Biochemist: How does a nanobody grip a site made largely of loops, where greasy side chains that prefer burial sit among charges that need water or a partner? That is the problem on 50S ribosomal protein L9 from Bdellovibrio bacteriovorus.

The target sequence is: MQRVAEAKKKKALAERQELLNKINGTTVTFKLAAGETDKLFGTVTTTDISKELQKMGHSVDRRDIHLEEPIKVLGQHKAVVRYSEGMEAKIQIAVERA

The starting nanobody is: EVQLVESGGGLVQPGGSLRLSCTTSTSLSNIAAIGWYRQAPGKQRELVASIYSDGDTDYADSMKGRFTISRDNARNTVFLEMNNLTTEDTAVYYCNAYVFVGRIYTQAYWGQGTQVTVSS

The predicted pose of the binder on its target:
């Protein structure tokens, strides 16, 4: 029983590490309307980023995505996918005028 | 499909005033931003003023306190009050709205335009 649980945990960690390797350094792009001062009409959230990653073939839970600041303007932003200490990937969020 | 209907254009002498109206077929609560653009003959369409869902406004620099945008949510109507008009304000004025089609995505709609002519 304990050996089977440990094997499943080890496999899950390996799958997570493989995903992080694939997405590290990638760009997730949003094409959105914005006002004349580049202000977005809404805020891009981790839920939105999770959905875009899913469209790119990457299943990442929104709770594992972290933003330093809310995304409220056009331009380049950073997000981190983090599962645990030492298991993270940095992704670029590009918000472009539609 | 959202419809925007402009009214209030016409002929006015220099120094005069006009108020344009834009009535929408949807609640203003569904609109992320709504406002006015204008296009004079031979010129590119340019922003005049916009009002956002949070109440913020944005005005082109050339309108320098002469124009005021406002809204009446109960009537689904946005107004542009234009004062101290000059011949350079002569243009077709278009209502433009960005309507939410999702949480962060919008679709733009345009009215047919209303002519403003400033002439002595």
């Amino acid at each position: 029983m304990q050996r089977v649980a440990e094997a499943k945990k080890k496999k899950a960690l390996a799958e997570r590490q493989e995903l992080l390797n694939k997405i590290n350094g990638t760009t997730v792009t949003f094409k959105l309307a914005a006002g004349e001062t580049d202000k977005l009409f809404g805020t891009v959230t981790t839920t939105d980023i999770s959905k875009e990653l899913q469209k790119m073939g990457h299943s990442v839970d929104r709770r594992d995505i972290h933003l330093e600041e809310p995304i409220k303007v056009l331009g380049q932003h950073k997000a981190v996918v983090r599962y645990s200490e030492g298991m993270e990937a940095k992704i670029q969020i590009a918000v472009e005028r539609a | 499909e959202v419809q925007l209907v402009e009214s209030g254009g016409g002929l006015v002498q220099p120094g005069g005033s006009l108020r344009l109206s834009c009535t929408t077929s949807t609640s203003l609560s569904n609109i992320a931003a709504i406002g006015w653009y204008r296009q004079a003959p031979g010129k590119q369409r340019e922003l005049v003023a916009s009002i956002y869902s949070d109440g913020d406004t944005d005005y082109a620099d050339s309108m320098k306190g002469r124009f005021t945008i406002s809204r009446d949510n109960a009537r689904n109507t946005v107004f542009l009050e234009m004062n101290n008009l000059t011949t350079e304000d002569t243009a077709v004025y278009y209502c433009n709205a960005y309507v939410f089609v999702g949480r962060i995505y919008t679709q733009a709609y345009w009215g047919q335009g209303t002519q403003v002519t400033v002439s002595s």

Structural biologist: Every structure and outcome here comes from prediction, and none from a binding measurement. Numbering is sequential along each chain, with no antibody scheme. The target offers Phe30 and Leu32 on a strand, Asp48 on a helix, and Glu36, Lys39 and Phe41 in loops. Substitutions are always in the nanobody, and each variant is compared with the best design so far.

Biochemist: What comes of leucine in place of Ala32 and asparagine in place of Asp58?

Structural biologist: Ala32, in CDR1, rests on the target's Phe41, while Asp58, in CDR2, grazes its Glu36 and Thr37. The variant ranks lower, with no reliable pose. Leucine may crowd the ring, but the two effects cannot be separated.

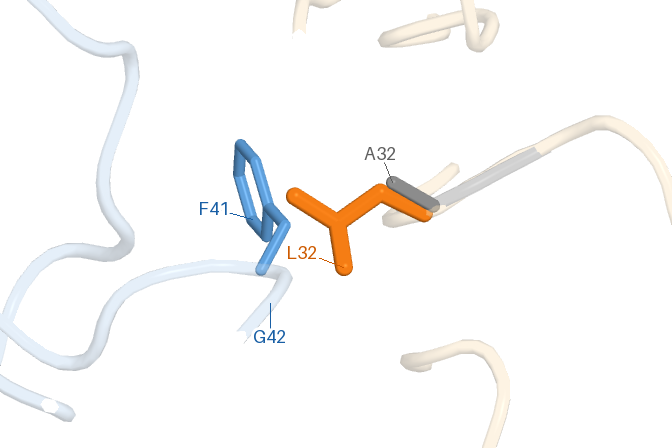
Leucine in place of Ala32, overlaid on the earlier pose near target Phe41 and Gly42, with the old side chain gray, the new one orange and target residues blue. Only one of the repeated predictions is pictured each time, with dashes for its possible hydrogen bonds; only those that persist from model to model count as bonds in the text.

Biochemist: And glutamine in place of Tyr52, with phenylalanine in place of Asp58?

Structural biologist: Tyr52, in CDR2, lies against the target's Phe41, and Asp58 brushes Glu36 and Thr37. This is a predicted gain, and both substitutions are kept. Gln52 retains the Phe41 contact, and Phe58 packs against Glu36. Removing a negative charge beside that glutamate plausibly helps, though either change could be responsible.

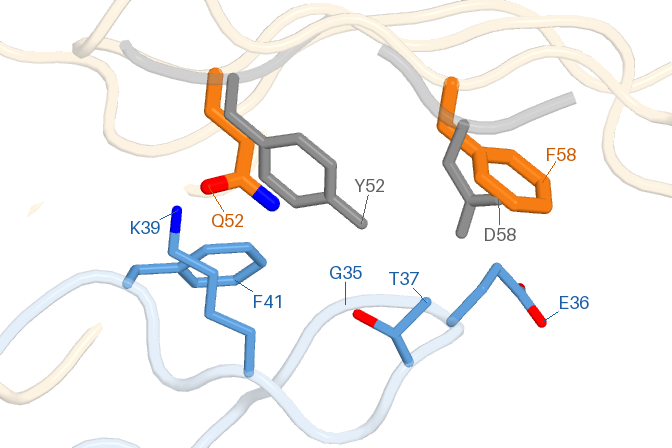
Glutamine in place of Tyr52 and phenylalanine in place of Asp58, with target Glu36, Thr37 and Phe41.

Biochemist: In CDR3, what about proline in place of Ile104 and glutamate in place of Thr106?

Structural biologist: Ile104 nestles against the target's Phe30, Leu32 and Asp48; Thr106 only skims its Ala33 and Phe41. The variant is expected to be a much weaker binder, and no convincing complex emerges. Proline could distort the loop, or glutamate could bring charge too near a nonpolar surface.

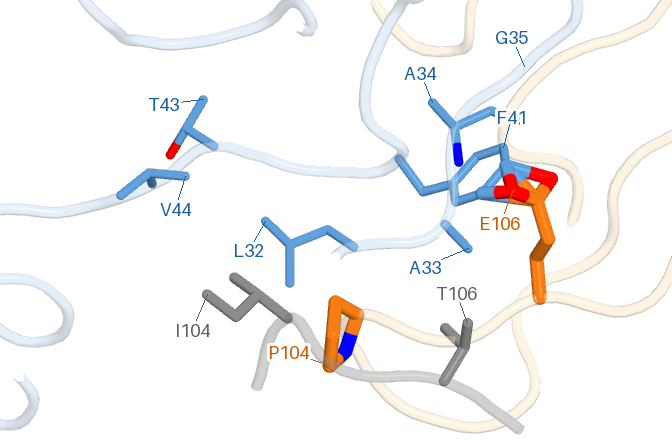
Proline in place of Ile104 and glutamate in place of Thr106, near target Leu32, Ala33 and Phe41.

Biochemist: Suppose we have serine in place of Ala33 and asparagine in place of Asp56.

Structural biologist: The nanobody's Ala33 touches the target's Phe41, and Asp56 forms a salt bridge with its Lys39. The predicted loss is large, and the pose is uncertain. Both changes are sterically modest, so a hydroxyl against the ring or the missing charge may be to blame.

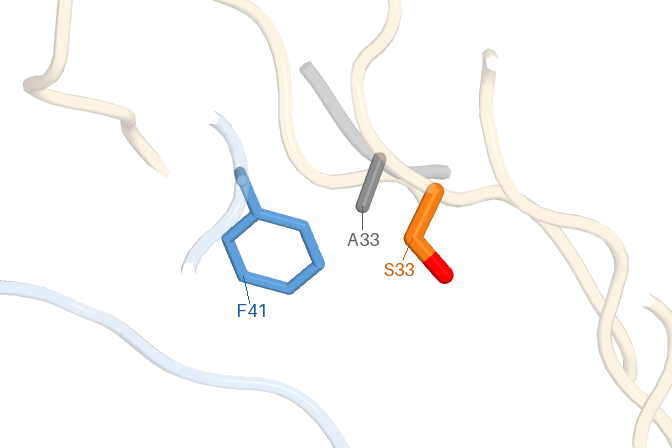
Serine in place of Ala33, beside target Phe41.

Biochemist: How about leucine in place of Phe58 and glutamine in place of Tyr98?

Structural biologist: Phe58 covers the target's Glu36, while Tyr98, in CDR3, meets its Ala33 and Phe41. This variant underperforms in silico and has no dependable pose. Two aromatic rings go at once, and the flat packing surface of either might be missed.

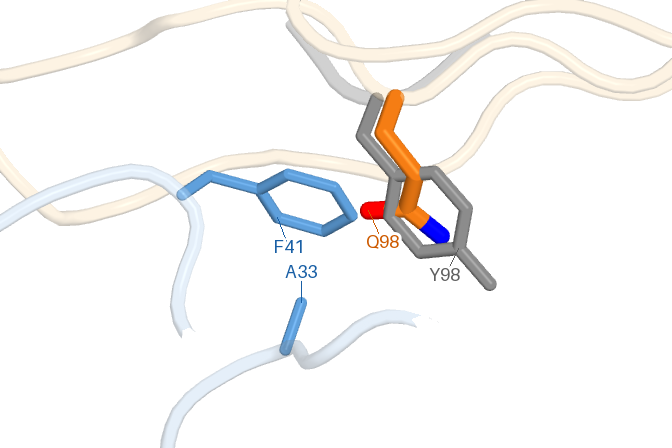
Glutamine in place of Tyr98, with target Ala33 and Phe41.

Biochemist: What happens with methionine in place of Ile34 and lysine in place of Ser53?

Structural biologist: Neither Ile34 in CDR1 nor Ser53 in CDR2 touches the target consistently. The variant ranks higher, so both are carried forward. The new residues make no steady contact either, leaving the gain unexplained by the interface.

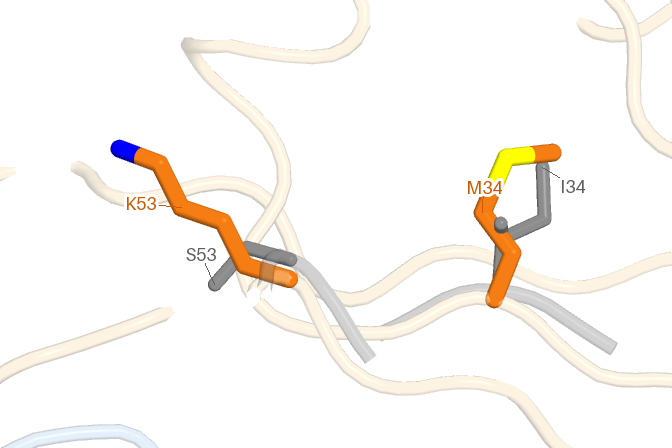
Methionine in place of Ile34 and lysine in place of Ser53, with no target residue near enough to draw.

Biochemist: And tryptophan in place of Phe100, alone?

Structural biologist: Phe100, in CDR3, just reaches the target's Phe41. The substitution is predicted to improve binding and is retained. Trp100 now packs against Phe41, probably because the larger indole spans a gap that the phenyl ring leaves open.

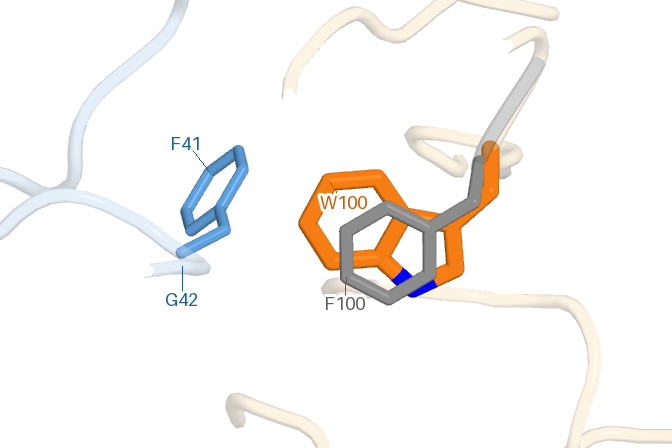
Tryptophan in place of Phe100, with target Phe41 and Gly42.

Biochemist: What of glycine in place of Asp54 and valine in place of Arg103?

Structural biologist: Asp54 pairs with the target's Lys39. Arg103 forms a salt bridge with its Asp48 and a hydrogen bond to its Thr43 backbone. The variant ranks far lower and cannot be placed with confidence. Neither replacement can form a salt bridge, so two separate anchors are presumably lost.

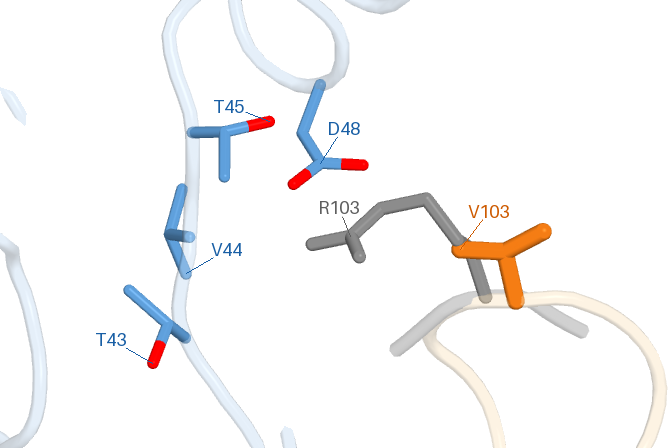
Valine in place of Arg103, overlaid on the earlier pose near target Thr43 and Asp48.

Biochemist: How does isoleucine in place of Gln52 fare?

Structural biologist: Gln52 sits against the target's Phe41. With isoleucine, the nanobody is expected to be a weaker binder. Ile52 still meets Phe41, but Asp54 and Asp56 both lose their salt bridges to the target's Lys39. A branched, nonpolar neighbor may disturb that charged cluster.

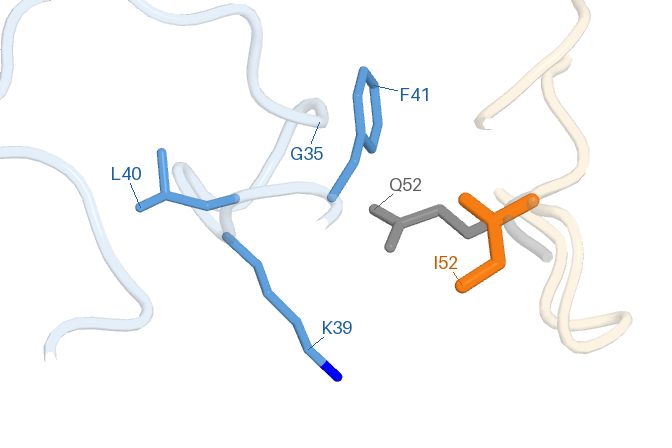
Isoleucine in place of Gln52, with target Lys39 and Phe41.

Biochemist: And valine in place of Ile104?

Structural biologist: Ile104 contacts the target's Phe30, Leu32 and Asp48. Shortening it is predicted to impair binding severely, and no trustworthy pose remains. Valine is just one carbon smaller, which suggests that this hydrophobic patch needs the full reach of isoleucine.

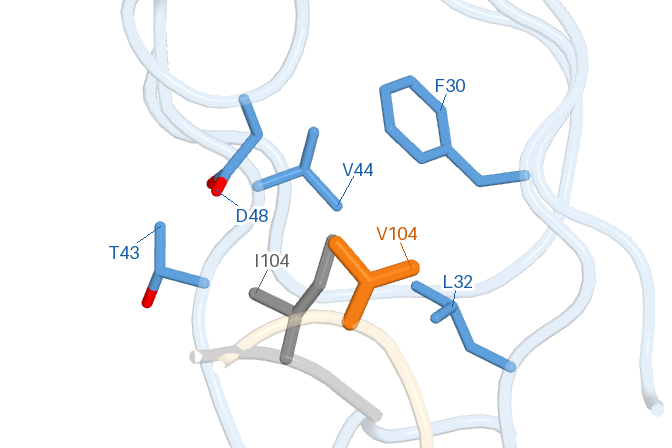
Valine in place of Ile104, overlaid on the earlier pose near target Phe30, Leu32 and Asp48.

Biochemist: Take proline in place of Ala33 and valine in place of Tyr98.

Structural biologist: Both original residues touch the target's Phe41, and Tyr98 also reaches the target's own Ala33. The result is a large predicted loss, without a settled pose. Proline may strain CDR1, while valine is probably too short to stand in for the ring.

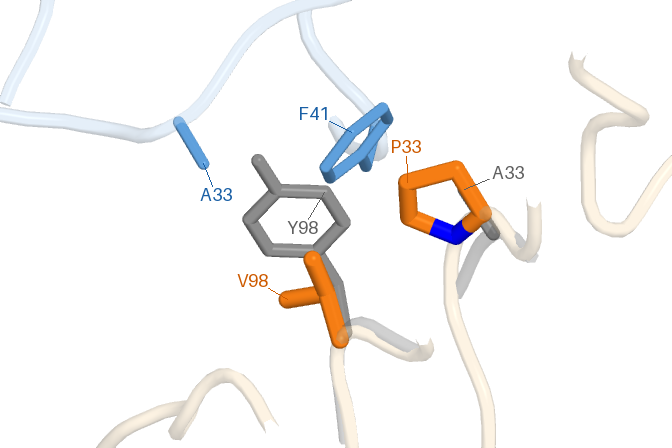
Proline in place of Ala33 and valine in place of Tyr98, overlaid on the earlier pose near target Ala33 and Phe41.

Biochemist: What about tryptophan in place of Phe58 and alanine in place of Trp100?

Structural biologist: Phe58 leans on the target's Glu36, and Trp100 on its Phe41. The variant underperforms badly in silico, with its placement unresolved. Losing the indole at 100 is a likely cause, since even phenylalanine ranks lower there, but Trp58 could also be too bulky.

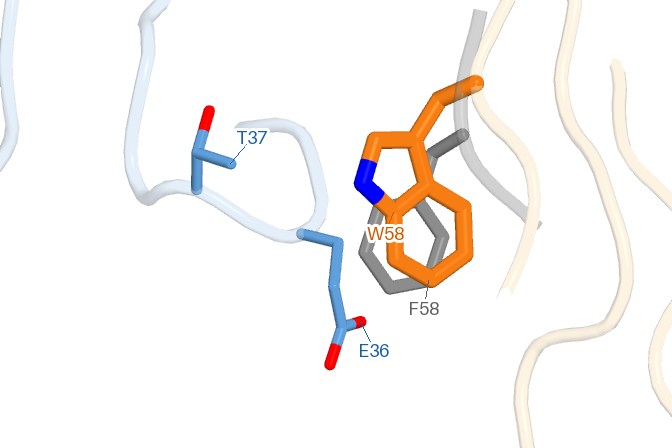
Tryptophan in place of Phe58, with target Glu36 and Thr37.

Biochemist: And tyrosine in place of Gln52, restoring the starting residue?

Structural biologist: Gln52 contacts the target's Phe41, and the reversion ranks lower. Tyr52 packs against both Gly35 and Phe41 of the target, so added contact need not help. This single change shows that glutamine is itself favored in this background, perhaps because it is slim and flexible.

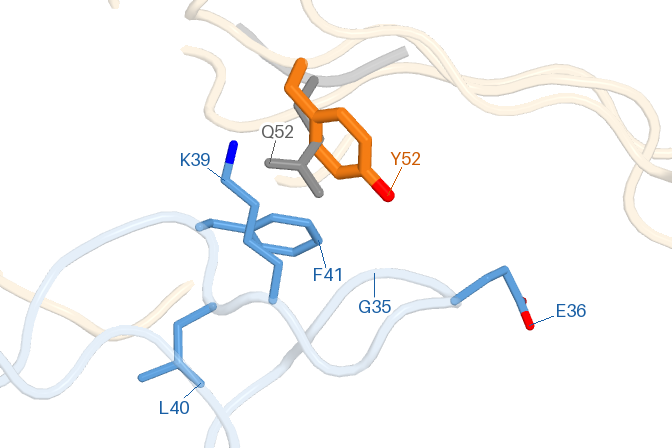
Tyrosine in place of Gln52, with target Gly35, Lys39 and Phe41.

Biochemist: What follows from leucine in place of Gln52 and arginine in place of Tyr105?

Structural biologist: Gln52 adjoins the target's Phe41, while Tyr105, in CDR3, rests on its Leu32. The pair is predicted to impair binding. The nanobody adopts a different pose, with Leu52 against the target's Gln76 and Lys78, and Arg105 grazing its Val73. That shift suggests a poorer fit at the original site, through either substitution or both.

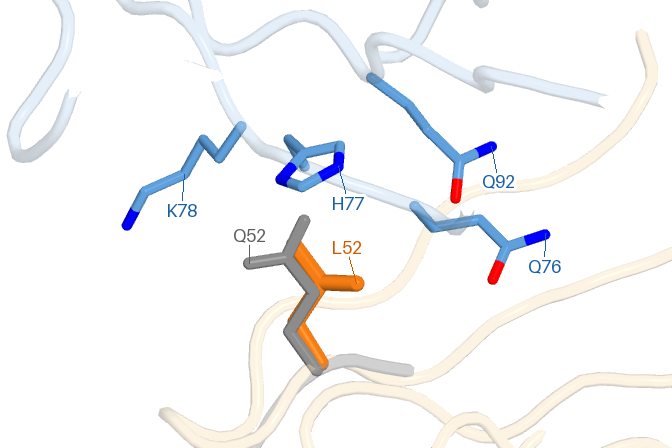
Leucine in place of Gln52, with the earlier binder overlaid on the new pose near target Gln76 and Lys78.

Biochemist: How about arginine in place of Ala32 and histidine in place of Tyr105?

Structural biologist: Ala32 touches the target's Phe41, and Tyr105 its Leu32. This variant ranks much lower and yields no credible pose. Arginine may be too large for the spot, as leucine may be, and histidine offers Leu32 a smaller, more polar ring.

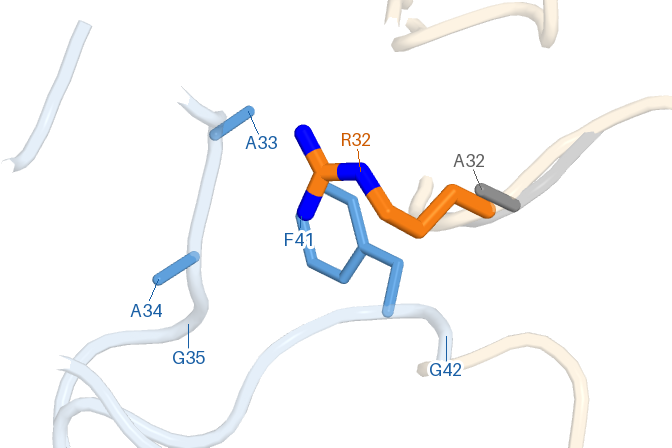
Arginine in place of Ala32, overlaid on the earlier pose near target Phe41 and Gly42.

Biochemist: And serine in place of Lys53, with lysine in place of Ala108?

Structural biologist: Neither Lys53 nor Ala108, in CDR3, has a lasting target contact. The variant outperforms the best design so far in silico and replaces it. Ser53 and Lys108 also lack steady contacts, so the interface offers no explanation. Position 53 is back to its starting residue, so lysine there is evidently not essential.

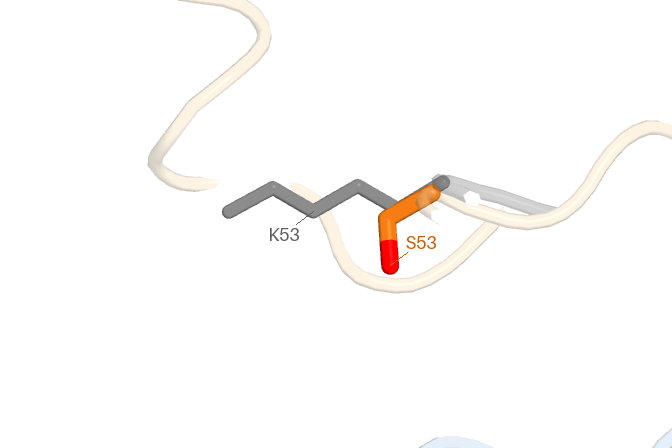
Serine in place of Lys53, with no target residue near enough to draw.

Biochemist: What about asparagine in place of Tyr98 and threonine in place of Ile104?

Structural biologist: Tyr98 lies on the target's Ala33 and Phe41, and Ile104 on its Phe30, Leu32 and Asp48. A much weaker binder is expected, and the pose is unreliable. Smaller polar residues probably cover both patches poorly; threonine is as short as valine and adds a hydroxyl.

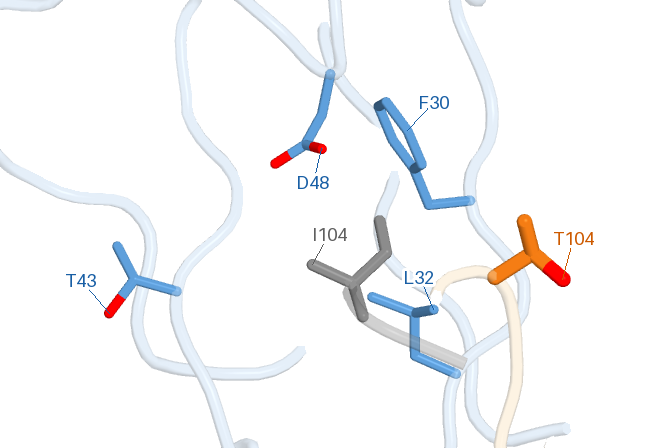
Threonine in place of Ile104, overlaid on the earlier pose near target Phe30, Leu32 and Asp48.

Biochemist: And proline in place of Tyr98, with lysine in place of Arg103?

Structural biologist: Tyr98 packs against the target's Ala33 and Phe41, while Arg103 engages its Thr43 backbone and Asp48. The predicted loss is steep, with no well-defined complex. Proline removes the ring and may bend the backbone. Lysine keeps the charge but may not reach both partners as arginine's broad guanidinium group does.

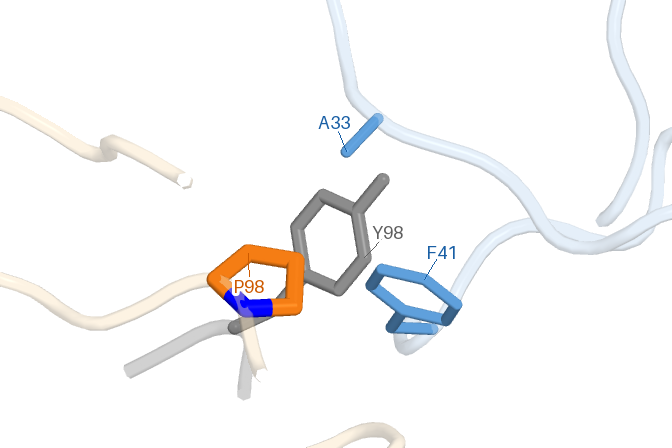
Proline in place of Tyr98, overlaid on the earlier pose near target Ala33 and Phe41.

Biochemist: Which design comes out best overall?

Structural biologist: The one carrying Met34, Gln52, Phe58, Trp100 and Lys108. It ranks far above the start, and its interface is predicted with confidence.

Its sequence is: EVQLVESGGGLVQPGGSLRLSCTTSTSLSNIAAMGWYRQAPGKQRELVASIQSDGDTFYADSMKGRFTISRDNARNTVFLEMNNLTTEDTAVYYCNAYVWVGRIYTQKYWGQGTQVTVSS

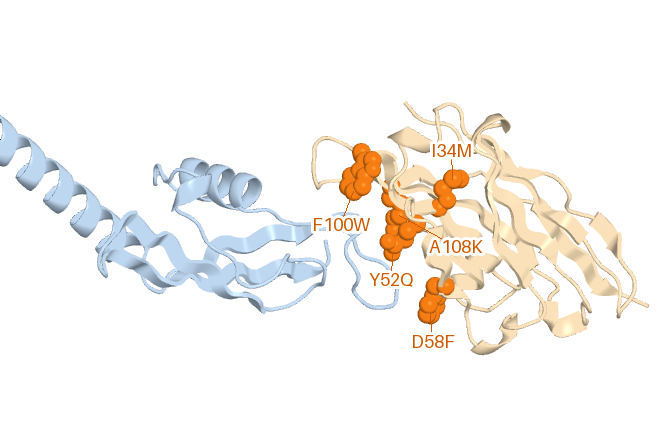
The final complex, with the target pale blue, the binder pale orange and side chains that differ from the start as orange spheres.

Biochemist: So what does this target want from a binder?

Structural biologist: The predictions favor surrounding the target's Phe41 with small residues at 32 and 33, glutamine at 52 and large aromatics at 98 and 100. They favor Ile104 on the target's Phe30 and Leu32, with Tyr105 alongside. The charges are matched by Asp54 and Asp56 at the target's Lys39, and by Arg103 at its Asp48. Its Glu36 takes packing from Leu47 and Phe58 and a hydrogen bond from Ser50.

The clearest evidence, from single substitutions, is for Gln52, Trp100 and Ile104; the rest relies on paired changes and modelled contacts. The predictions argue against shortening 104, putting hydrophobic or aromatic side chains at 52 and shrinking 100. More tentatively, they disfavor bulk at 32, losing the tyrosines at 98 and 105, and removing the salt bridges.